Reviewing a nanobody against a Microviridae nonstructural protein: oily patches among acids

The target is a nonstructural protein from a Microviridae species, and the binder is a nanobody. The site poses a mixed chemical problem. Target residues Leu77, Leu80 and Val82 offer oily surface, but acidic Asp39, Glu78 and Glu84 lie among them, so a binder must cover grease without leaving charge unanswered. The target strand at Lys83 to Ser85 can also pair with a binder strand, and a proline-rich loop follows it.

The target sequence is: MKHSIFCVYDAKAQAYLPPFFLPRKQMAVRAFAECVNSDSHQFGKWPNDYTLFHVGAFDDETGLIDSFAPVSLGNGLEHLTVKESPAENPPNLKLISAGGTD

The starting nanobody is: DVQLVESGGGVVQPGGSLRLSCVASGYTGSFPMVGWYRQAPGKEREKVAHILIDGTTGYADSAKGRFTISRDESKNTVYLQMNSLRPEDTAAYYCRALVSKERVAYWGQGTLVTVSS

Folding the sequences together gives this model.
């Protein structure tokens, strides 16, 4: 079974935090977003400073680690829950009325 | 109040280029994140590209290699350079700016892009 390896990069410290393992990247994204949206977590205090990366996999049958160049799964700002303004749904421009092409 | 105004949309033939502009007013300082989004008829709104305050950029797969986001801080303007345009790029394009301390994102009114022969 392969376990995906993730790291969070701290831009102020200019360093990756210790890696962690999860079966799927969607689980890592969810966990990171929870931290980013928590007022008590340092990722929530400074979301721009933290970026989630996928960096490799660990095979628990062989003991081998496959690593690759870090692949961004998003900066904290990309996962921050925000109020959308001015409207919850900005106006949809109708292509028929503005596009003008037959 | 924060206002975002998009411009630069229009009708262009396949393979053509357009540059969209998003001009911000009513905000002091630089936005932590600005993005371009699009919505084609009958489709969900999707992110096209973003630029963070430190200049880091990200692109949707459909935009990589063809579109470039950039920022001119002296003019409070964010650009989307769109090259090698295809009919599937036809959409309303929207600018979105995030104010992280307020946890608020602002939207522009959009600009129409039509790619047809």
């Amino acid at each position: 079974m392969k376990h995906s390896i993730f790291c969070v990069y701290d831009a102020k410290a200019q360093a990756y935090l210790p890696p962690f393992f999860l079966p799927r990247k969607q689980m890592a994204v969810r966990a990171f977003a929870e931290c980013v949206n928590s007022d008590s977590h340092q990722f929530g205090k400074w979301p721009n400073d933290y970026t989630l990366f996928h960096v490799g996999a660990f095979d628990d049958e062989t003991g081998l680690i496959d690593s690759f160049a870090p692949v961004s799964l998003g900066n904290g700002l990309e996962h921050l829950t925000v109020k959308e303004s001015p409207a919850e749904n900005p106006p949809n421009l109708k292509l028929i009325s503005a596009g003008g092409t037959d | 109040d924060v206002q975002l105004v998009e411009s630069g949309g229009g009708v262009v033939q396949p393979g053509g280029s357009l540059r969209l502009s998003c001009v911000a007013s009513g905000y002091t300082g630089s936005f932590p994140m600005v993005g371009w989004y699009r919505q084609a008829p009958g489709k969900e709104r999707e992110k096209v590209a973003h630029i963070l305050i430190d200049g880091t950029t990200g692109y949707a797969d459909s935009a990589k290699g063809r579109f470039t986001i950039s920022r001119d801080e002296s003019k409070n303007t964010v650009y989307l350079q769109m090259n090698s345009l295809r009919p599937e790029d036809t959409a309303a394009y929207y600018c979105r700016a995030l104010v992280s301390k307020e946890r608020v994102a602002y939207w522009g009114q959009g600009t129409l892009v039509t790619v047809s022969s």

Both chains are numbered sequentially, not by an antibody scheme. In the starting model, CDR3 does much of the work: Arg96 and Arg103 form salt bridges with Glu84 and Asp39, Leu98 covers Leu77 and Val82, and the backbone of Ala105 pairs with the target strand. Framework residues such as Tyr94 and Trp107 reach the target too.

Structures and effects alike are computed, not measured: each effect comes from comparing a structure prediction model's scores for the interface. Each trial modifies the incumbent, the best design so far.

Trial 1 makes one substitution in CDR2, D54R. The predicted effect is positive, and the variant becomes the incumbent. Asp54 has no steady contact with the target, whereas Arg54 forms a salt bridge with target Asp49 and lies against Ala11. The likely reason is charge, since arginine attracts an acid that aspartate would repel.

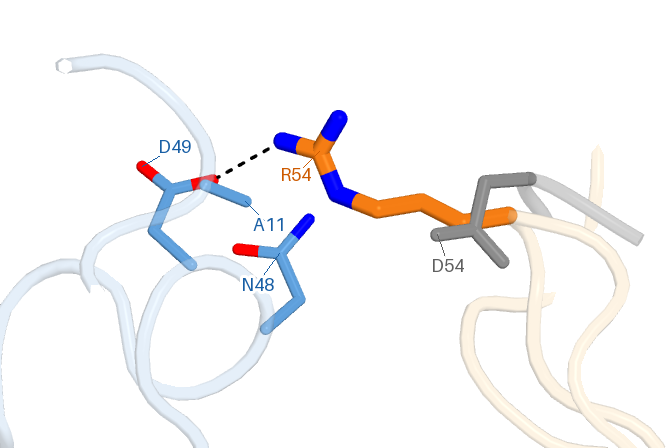
Close-up of D54R, with the old side chain in gray, the new one in orange, and target residues Ala11, Asn48 and Asp49 in blue. Only one of the repeated predictions is pictured each time, with dashes for its possible hydrogen bonds; the text goes by what most predictions agree on, which may be fewer bonds.

Trial 2 combines H50N in CDR2 with R96N and Y106K in CDR3. The variant is predicted to bind far more weakly, so the incumbent stays. Before the change, His50 rests against Glu78, Arg96 forms its salt bridge with Glu84, and Tyr106 covers Ser85. The model places the variant too uncertainly for its contacts to be read. Neutral asparagine cannot replace the charge of Arg96, which may contribute, but the three effects cannot be separated.

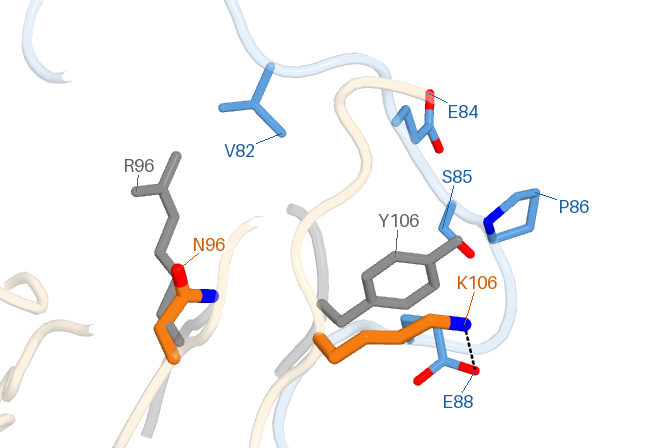
Close-up of Y106K and R96N near target residues Val82, Glu84, Ser85, Pro86 and Glu88.

Trial 3 brings together L52H in CDR2 and R103Y and A105D in CDR3. By the model, this variant is much less likely to bind, and the incumbent is kept. Leu52 lies against Asn75. Arg103 pairs with Asp39 and covers Leu80, while its backbone, like that of Ala105, bonds to the target strand. No reliable pose replaces these contacts. Tyrosine lacks the positive charge that answers Asp39, a plausible part of the loss, though no single substitution can be blamed.

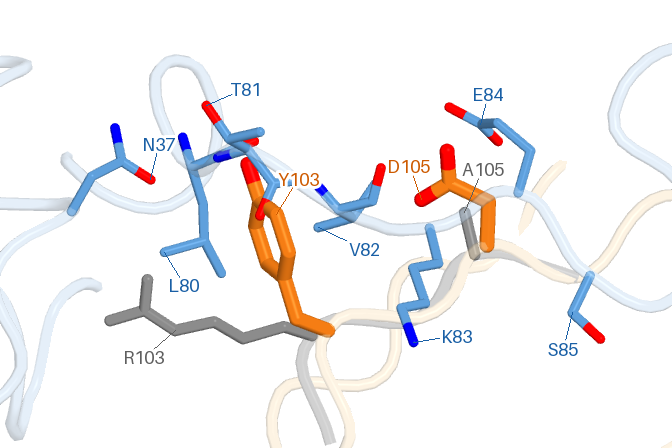
Close-up of R103Y and A105D, laid onto the earlier design's pose, near target residues Asn37, Leu80 to Ser85.

Trial 4 tests V104N alone, in CDR3. It is predicted to weaken binding, and the incumbent stays in place. Val104 makes only marginal contact with Val82, Lys83 and Ser85, and Asn104 keeps little more than the first two. The larger change is next door, where Ala105 loses its backbone bonds to Lys83 and Ser85. Arg54 also leaves Ala11 and comes near Lys12, which has the same charge. Polar asparagine probably suits this spot beside Val82 less well than valine.

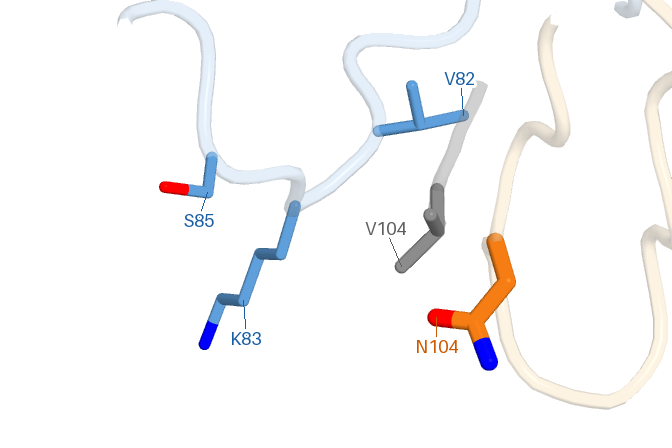
Close-up of V104N near target residues Val82, Lys83 and Ser85.

Trial 5 changes three CDR2 positions: L52I, G55Y and G58T. The combination is predicted to bind more tightly and becomes the incumbent. Leu52 touches only Asn75, while Ile52 also reaches Leu77 and Glu78. Gly55 has no steady contact, but Tyr55 covers Thr51 and Asn75 and hydrogen-bonds to Ser72. Thr58 merely grazes Glu78. Elsewhere, His50 gains a hydrogen bond to Glu78 and the backbone of Ile53 gains one to Asn48. The added side-chain surface at position 55 probably helps, but the trial does not divide the credit.

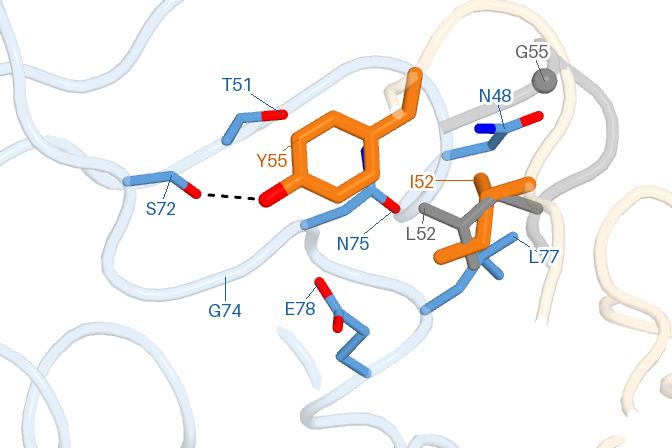
Close-up of L52I and G55Y near target residues Asn48, Thr51, Ser72, Gly74, Asn75, Leu77 and Glu78.

Trial 6 pairs Y55H in CDR2 with R96Y and R103H in CDR3. The predicted effect is strongly negative, leaving the incumbent unchanged. Tyr55 holds Thr51, Asn75 and Ser72, and Arg96 pairs with Glu84. Arg103 is the busiest of the three: beyond its salt bridge with Asp39, its side chain hydrogen-bonds to the backbone of Val36, Asn37 and Gly44. The variant has no dependable pose. Histidine is shorter than arginine and less reliably charged, so it may not fill this role, but the trial cannot isolate it.

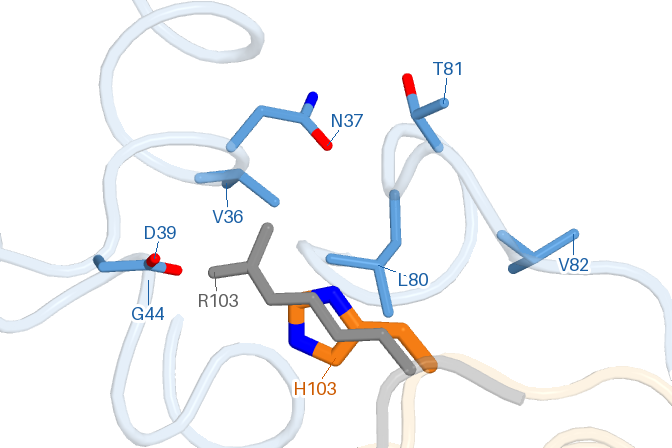
Close-up of R103H near target residues Val36, Asn37, Asp39, Gly44 and Leu80 to Val82.

Trial 7 makes three conservative-looking substitutions: I52L in CDR2, with L98V and V104I in CDR3. The model predicts a complex that is greatly destabilized, and the incumbent remains. Leu52 keeps Asn75 and Leu77 but loses Glu78. Val98 only grazes Val82, where Leu98 covers both Leu77 and Val82. Ile104 still rests on Ser85, as Val104 does. Nearby, Tyr55 loses Thr51 and Ser72. Valine is smaller than leucine and probably leaves the oily patch less covered, although the blame is shared.

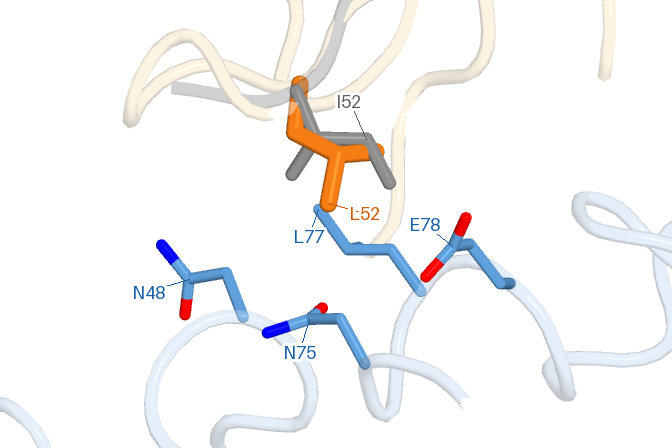
Close-up of I52L near target residues Asn48, Asn75, Leu77 and Glu78.

Trial 8 joins I53Q and Y55L in CDR2 to A105T in CDR3. It is predicted to bind far more weakly than the incumbent, which is retained. Ile53 bonds to Asn48 through its backbone, and Ala105 pairs with Lys83 and Ser85 in the same way, so neither depends directly on its side chain for those bonds. Tyr55 does use its side chain. Leucine has no hydroxyl with which to bond Ser72, one possible reason for the drop. The variant's own contacts are too uncertain to settle the matter.

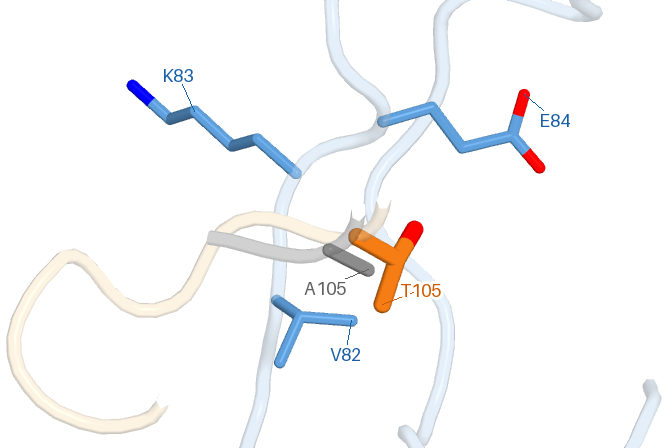
Close-up of A105T near target residues Val82, Lys83 and Glu84.

Trial 9 substitutes Y55L in CDR2 and L98V and Y106Q in CDR3. Binding is much less likely, by the model, and the incumbent holds. Tyr55 covers Thr51 and Asn75, Leu98 covers Leu77 and Val82, and Tyr106 lies on Ser85. All three side chains shrink, which probably reduces the buried surface. Again, the variant's pose is not trustworthy enough to show which loss matters most.

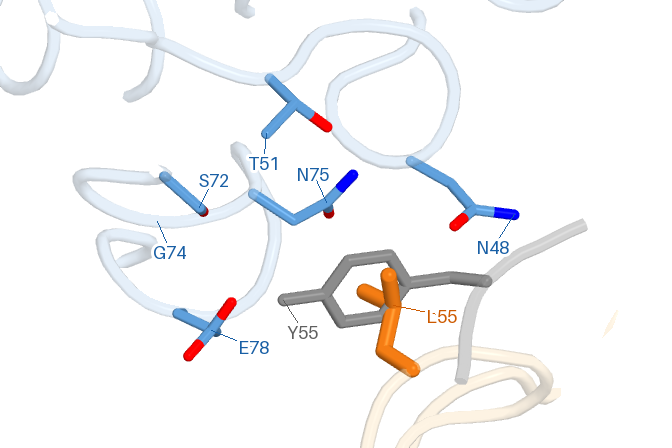
Close-up of Y55L near target residues Asn48, Thr51, Ser72, Gly74, Asn75 and Glu78.

Trial 10 changes F31L in CDR1. The predicted effect is neutral, and the incumbent is not replaced. Neither Phe31 nor Leu31 has a steady contact with the target, so exchanging one oily side chain for another has little to act on here.

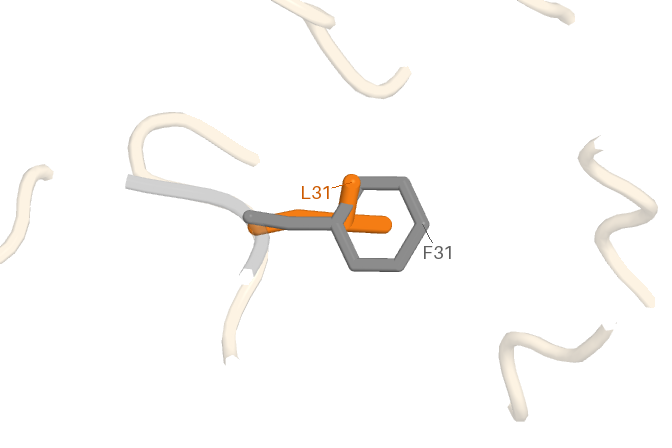
Close-up of F31L, with no target residue close enough to be drawn.

Trial 11 tests Y106T alone, in CDR3. The substitution is predicted to weaken binding greatly, and the incumbent carries on. Tyr106 lies across Ser85, while Thr106 hardly reaches it. Losing the large aromatic ring probably costs contact surface. The salt bridge between Arg54 and Asp49 also disappears, and Pro41 gains contact with Leu93. These changes seem modest for so large a drop, so the explanation is incomplete.

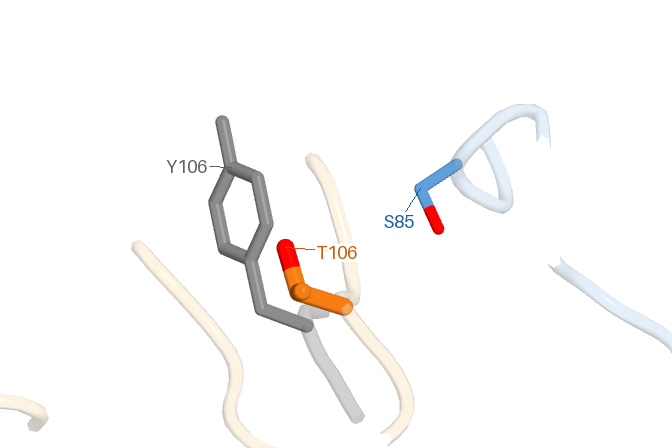
Close-up of Y106T near target residue Ser85.

Trial 12 makes the single CDR2 substitution T56G. It is predicted to stabilize the complex, and the variant becomes the incumbent. Neither Thr56 nor Gly56 has a steady contact with the target, and no other contact changes. The contacts therefore do not explain the gain. Glycine's flexibility might help the loop settle, but nothing here tests that idea.

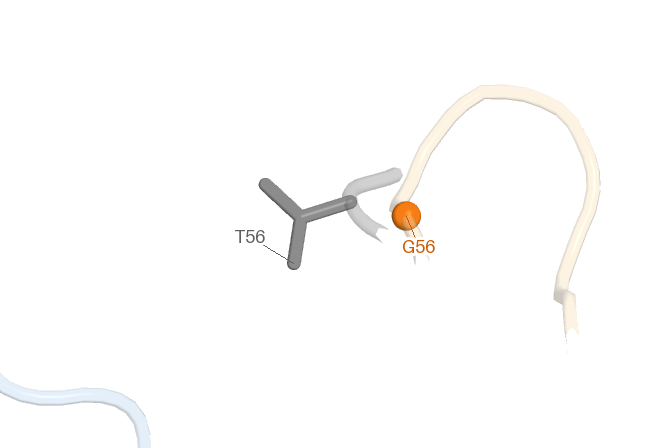
Close-up of T56G, with no target residue close enough to be drawn.

Trial 13 combines I52P and T58N in CDR2 with L98F in CDR3. The variant is predicted to bind far more weakly, and the incumbent stands. Ile52 spans Asn75, Leu77 and Glu78, Leu98 covers Leu77 and Val82, and Thr58 has only a slight contact with Glu78. Phenylalanine is bulkier than leucine and may not fit the same space, but the uncertain pose leaves all three substitutions under suspicion.

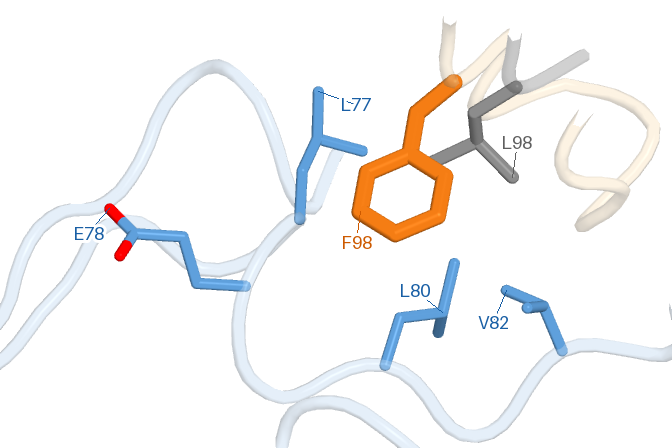
Close-up of L98F near target residues Leu77, Glu78, Leu80 and Val82.

Trial 14 sets G29S in CDR1 beside I52L and R54G in CDR2. The predicted effect is strongly negative, so the incumbent is kept. Position 29 has no steady contact before or after. Leu52 loses Glu78, and Gly54 gives up both the hydrogen bond to Asn48 and the salt bridge with Asp49. The backbone bond from Ile53 to Asn48 goes as well. Removing the charge that answers Asp49 is a likely contributor, though not an isolated one.

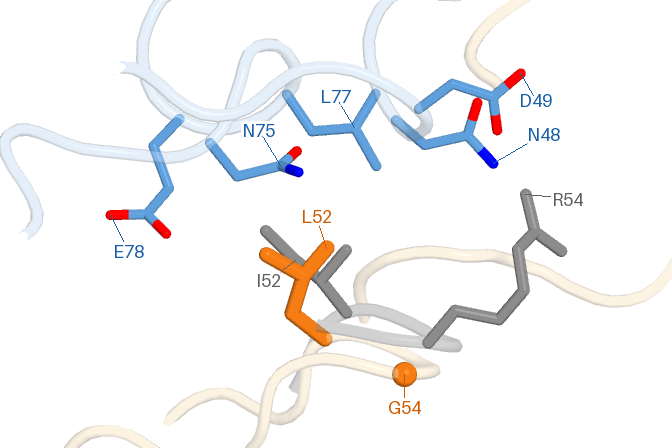
Close-up of I52L and R54G near target residues Asn48, Asp49, Asn75, Leu77 and Glu78.

Trial 15 substitutes P32I in CDR1 with H50Q and I52L in CDR2. By the model, the result is much less likely to bind, and the incumbent remains. Pro32 rests on Leu77, His50 both touches and hydrogen-bonds to Glu78, and Ile52 bridges Asn75, Leu77 and Glu78. Glutamine lacks histidine's ring and may meet Glu78 less well. With no reliable variant pose, that stays a guess.

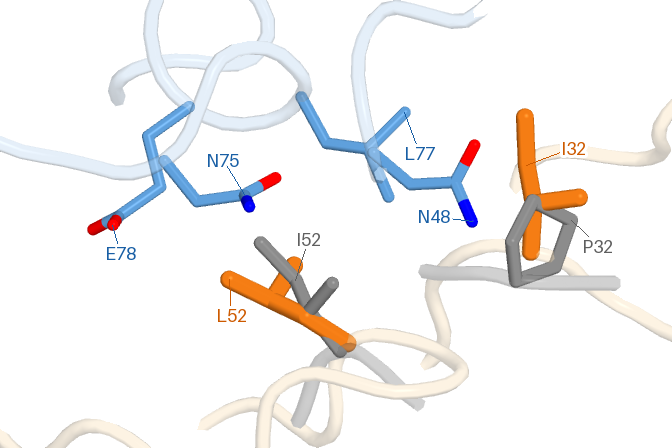
Close-up of I52L and P32I near target residues Asn48, Asn75, Leu77 and Glu78.

Trial 16 joins M33F in CDR1, Y55R in CDR2 and V104N in CDR3. It is predicted to bind more weakly, and the incumbent stays. Met33 covers Leu77, but Phe33 only skims it. Arg55 gains hydrogen bonds to Asn48 and a salt bridge with Asp49, yet gives up Thr51, Asn75 and Ser72. Since Arg54 already answers Asp49, a second positive charge may add little. Asn104 keeps its slight contacts, and the three effects remain tangled.

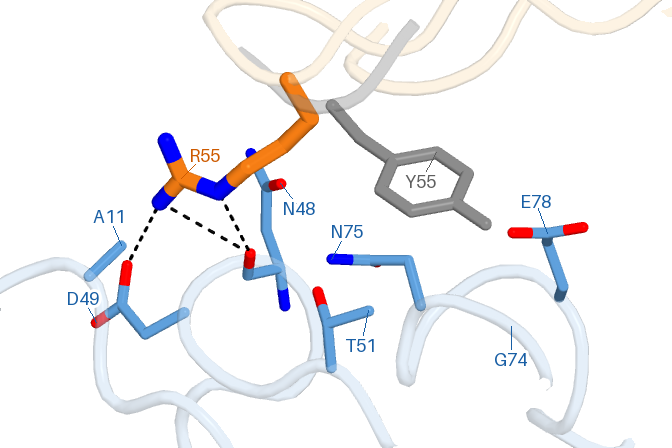
Close-up of Y55R near target residues Ala11, Asn48, Asp49, Thr51, Gly74, Asn75 and Glu78.

Trial 17 tests Y55G alone, in CDR2. The substitution is predicted to destabilize the complex greatly, and the incumbent is unchanged. Gly55 has no steady contact, so the coverage of Thr51 and Asn75 and the bond to Ser72 all vanish. The pose shifts: Ile52 leaves Leu77, and Ile53 and Arg54 lose their hydrogen bonds to Asn48. Without a side chain, glycine probably cannot anchor this part of CDR2.

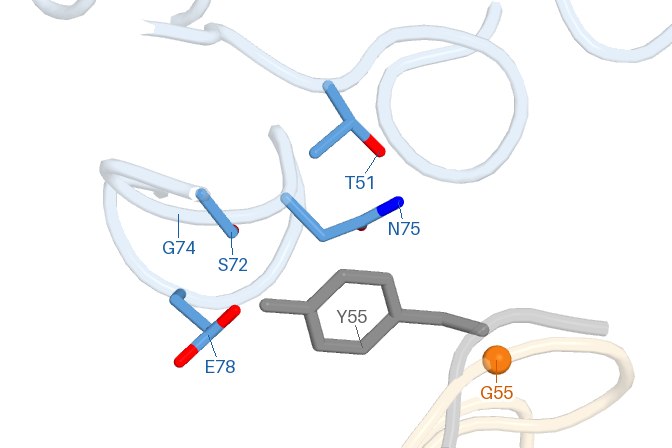
Close-up of Y55G near target residues Thr51, Ser72, Gly74, Asn75 and Glu78.

The best design overall is therefore the incumbent from trial 12, which carries D54R, L52I, G55Y, G58T and T56G. It is predicted to bind far more tightly than the starting nanobody, though the model is only moderately confident in its interface.

The final nanobody is: DVQLVESGGGVVQPGGSLRLSCVASGYTGSFPMVGWYRQAPGKEREKVAHIIIRYGTTYADSAKGRFTISRDESKNTVYLQMNSLRPEDTAAYYCRALVSKERVAYWGQGTLVTVSS

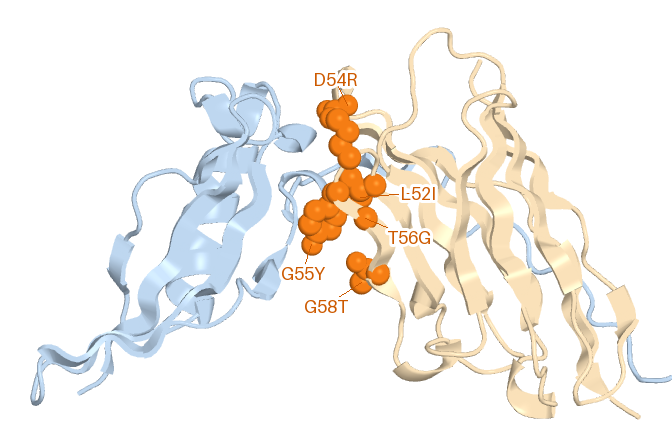
The whole final complex, with the target in pale blue, the binder in pale orange, and the side chains that differ from the start as orange spheres.

For this target, the predictions favor a CDR2 that combines shape with charge. Position 55 wants tyrosine: glycine alone fares far worse, and histidine, leucine and arginine appear only in losing combinations. Position 54 favors arginine to answer Asp49. Isoleucine at 52 belongs to a winning set, while leucine there recurs in losing ones, never tested alone against it. Glycine at 56 is favored for reasons the contacts do not show.

In CDR3, the predictions support keeping a large aromatic at 106, since threonine alone is costly, and valine at 104, where asparagine alone does harm. Arg96 and Arg103 answer Glu84 and Asp39, and Leu98 covers the oily patch. Every replacement tried at these three positions sits in a losing combination, so the case for keeping them is strong in chemistry but not isolated. The same caution applies to Ala105, whose backbone pairs with the target strand, and to His50 beside Glu78. Position 31 seems free to vary between phenylalanine and leucine.

What to avoid, then, is trimming the side chains that cover the surface, removing positive charges that face acids, or disturbing the strand pairing. Whether any of these designs binds in reality remains unknown.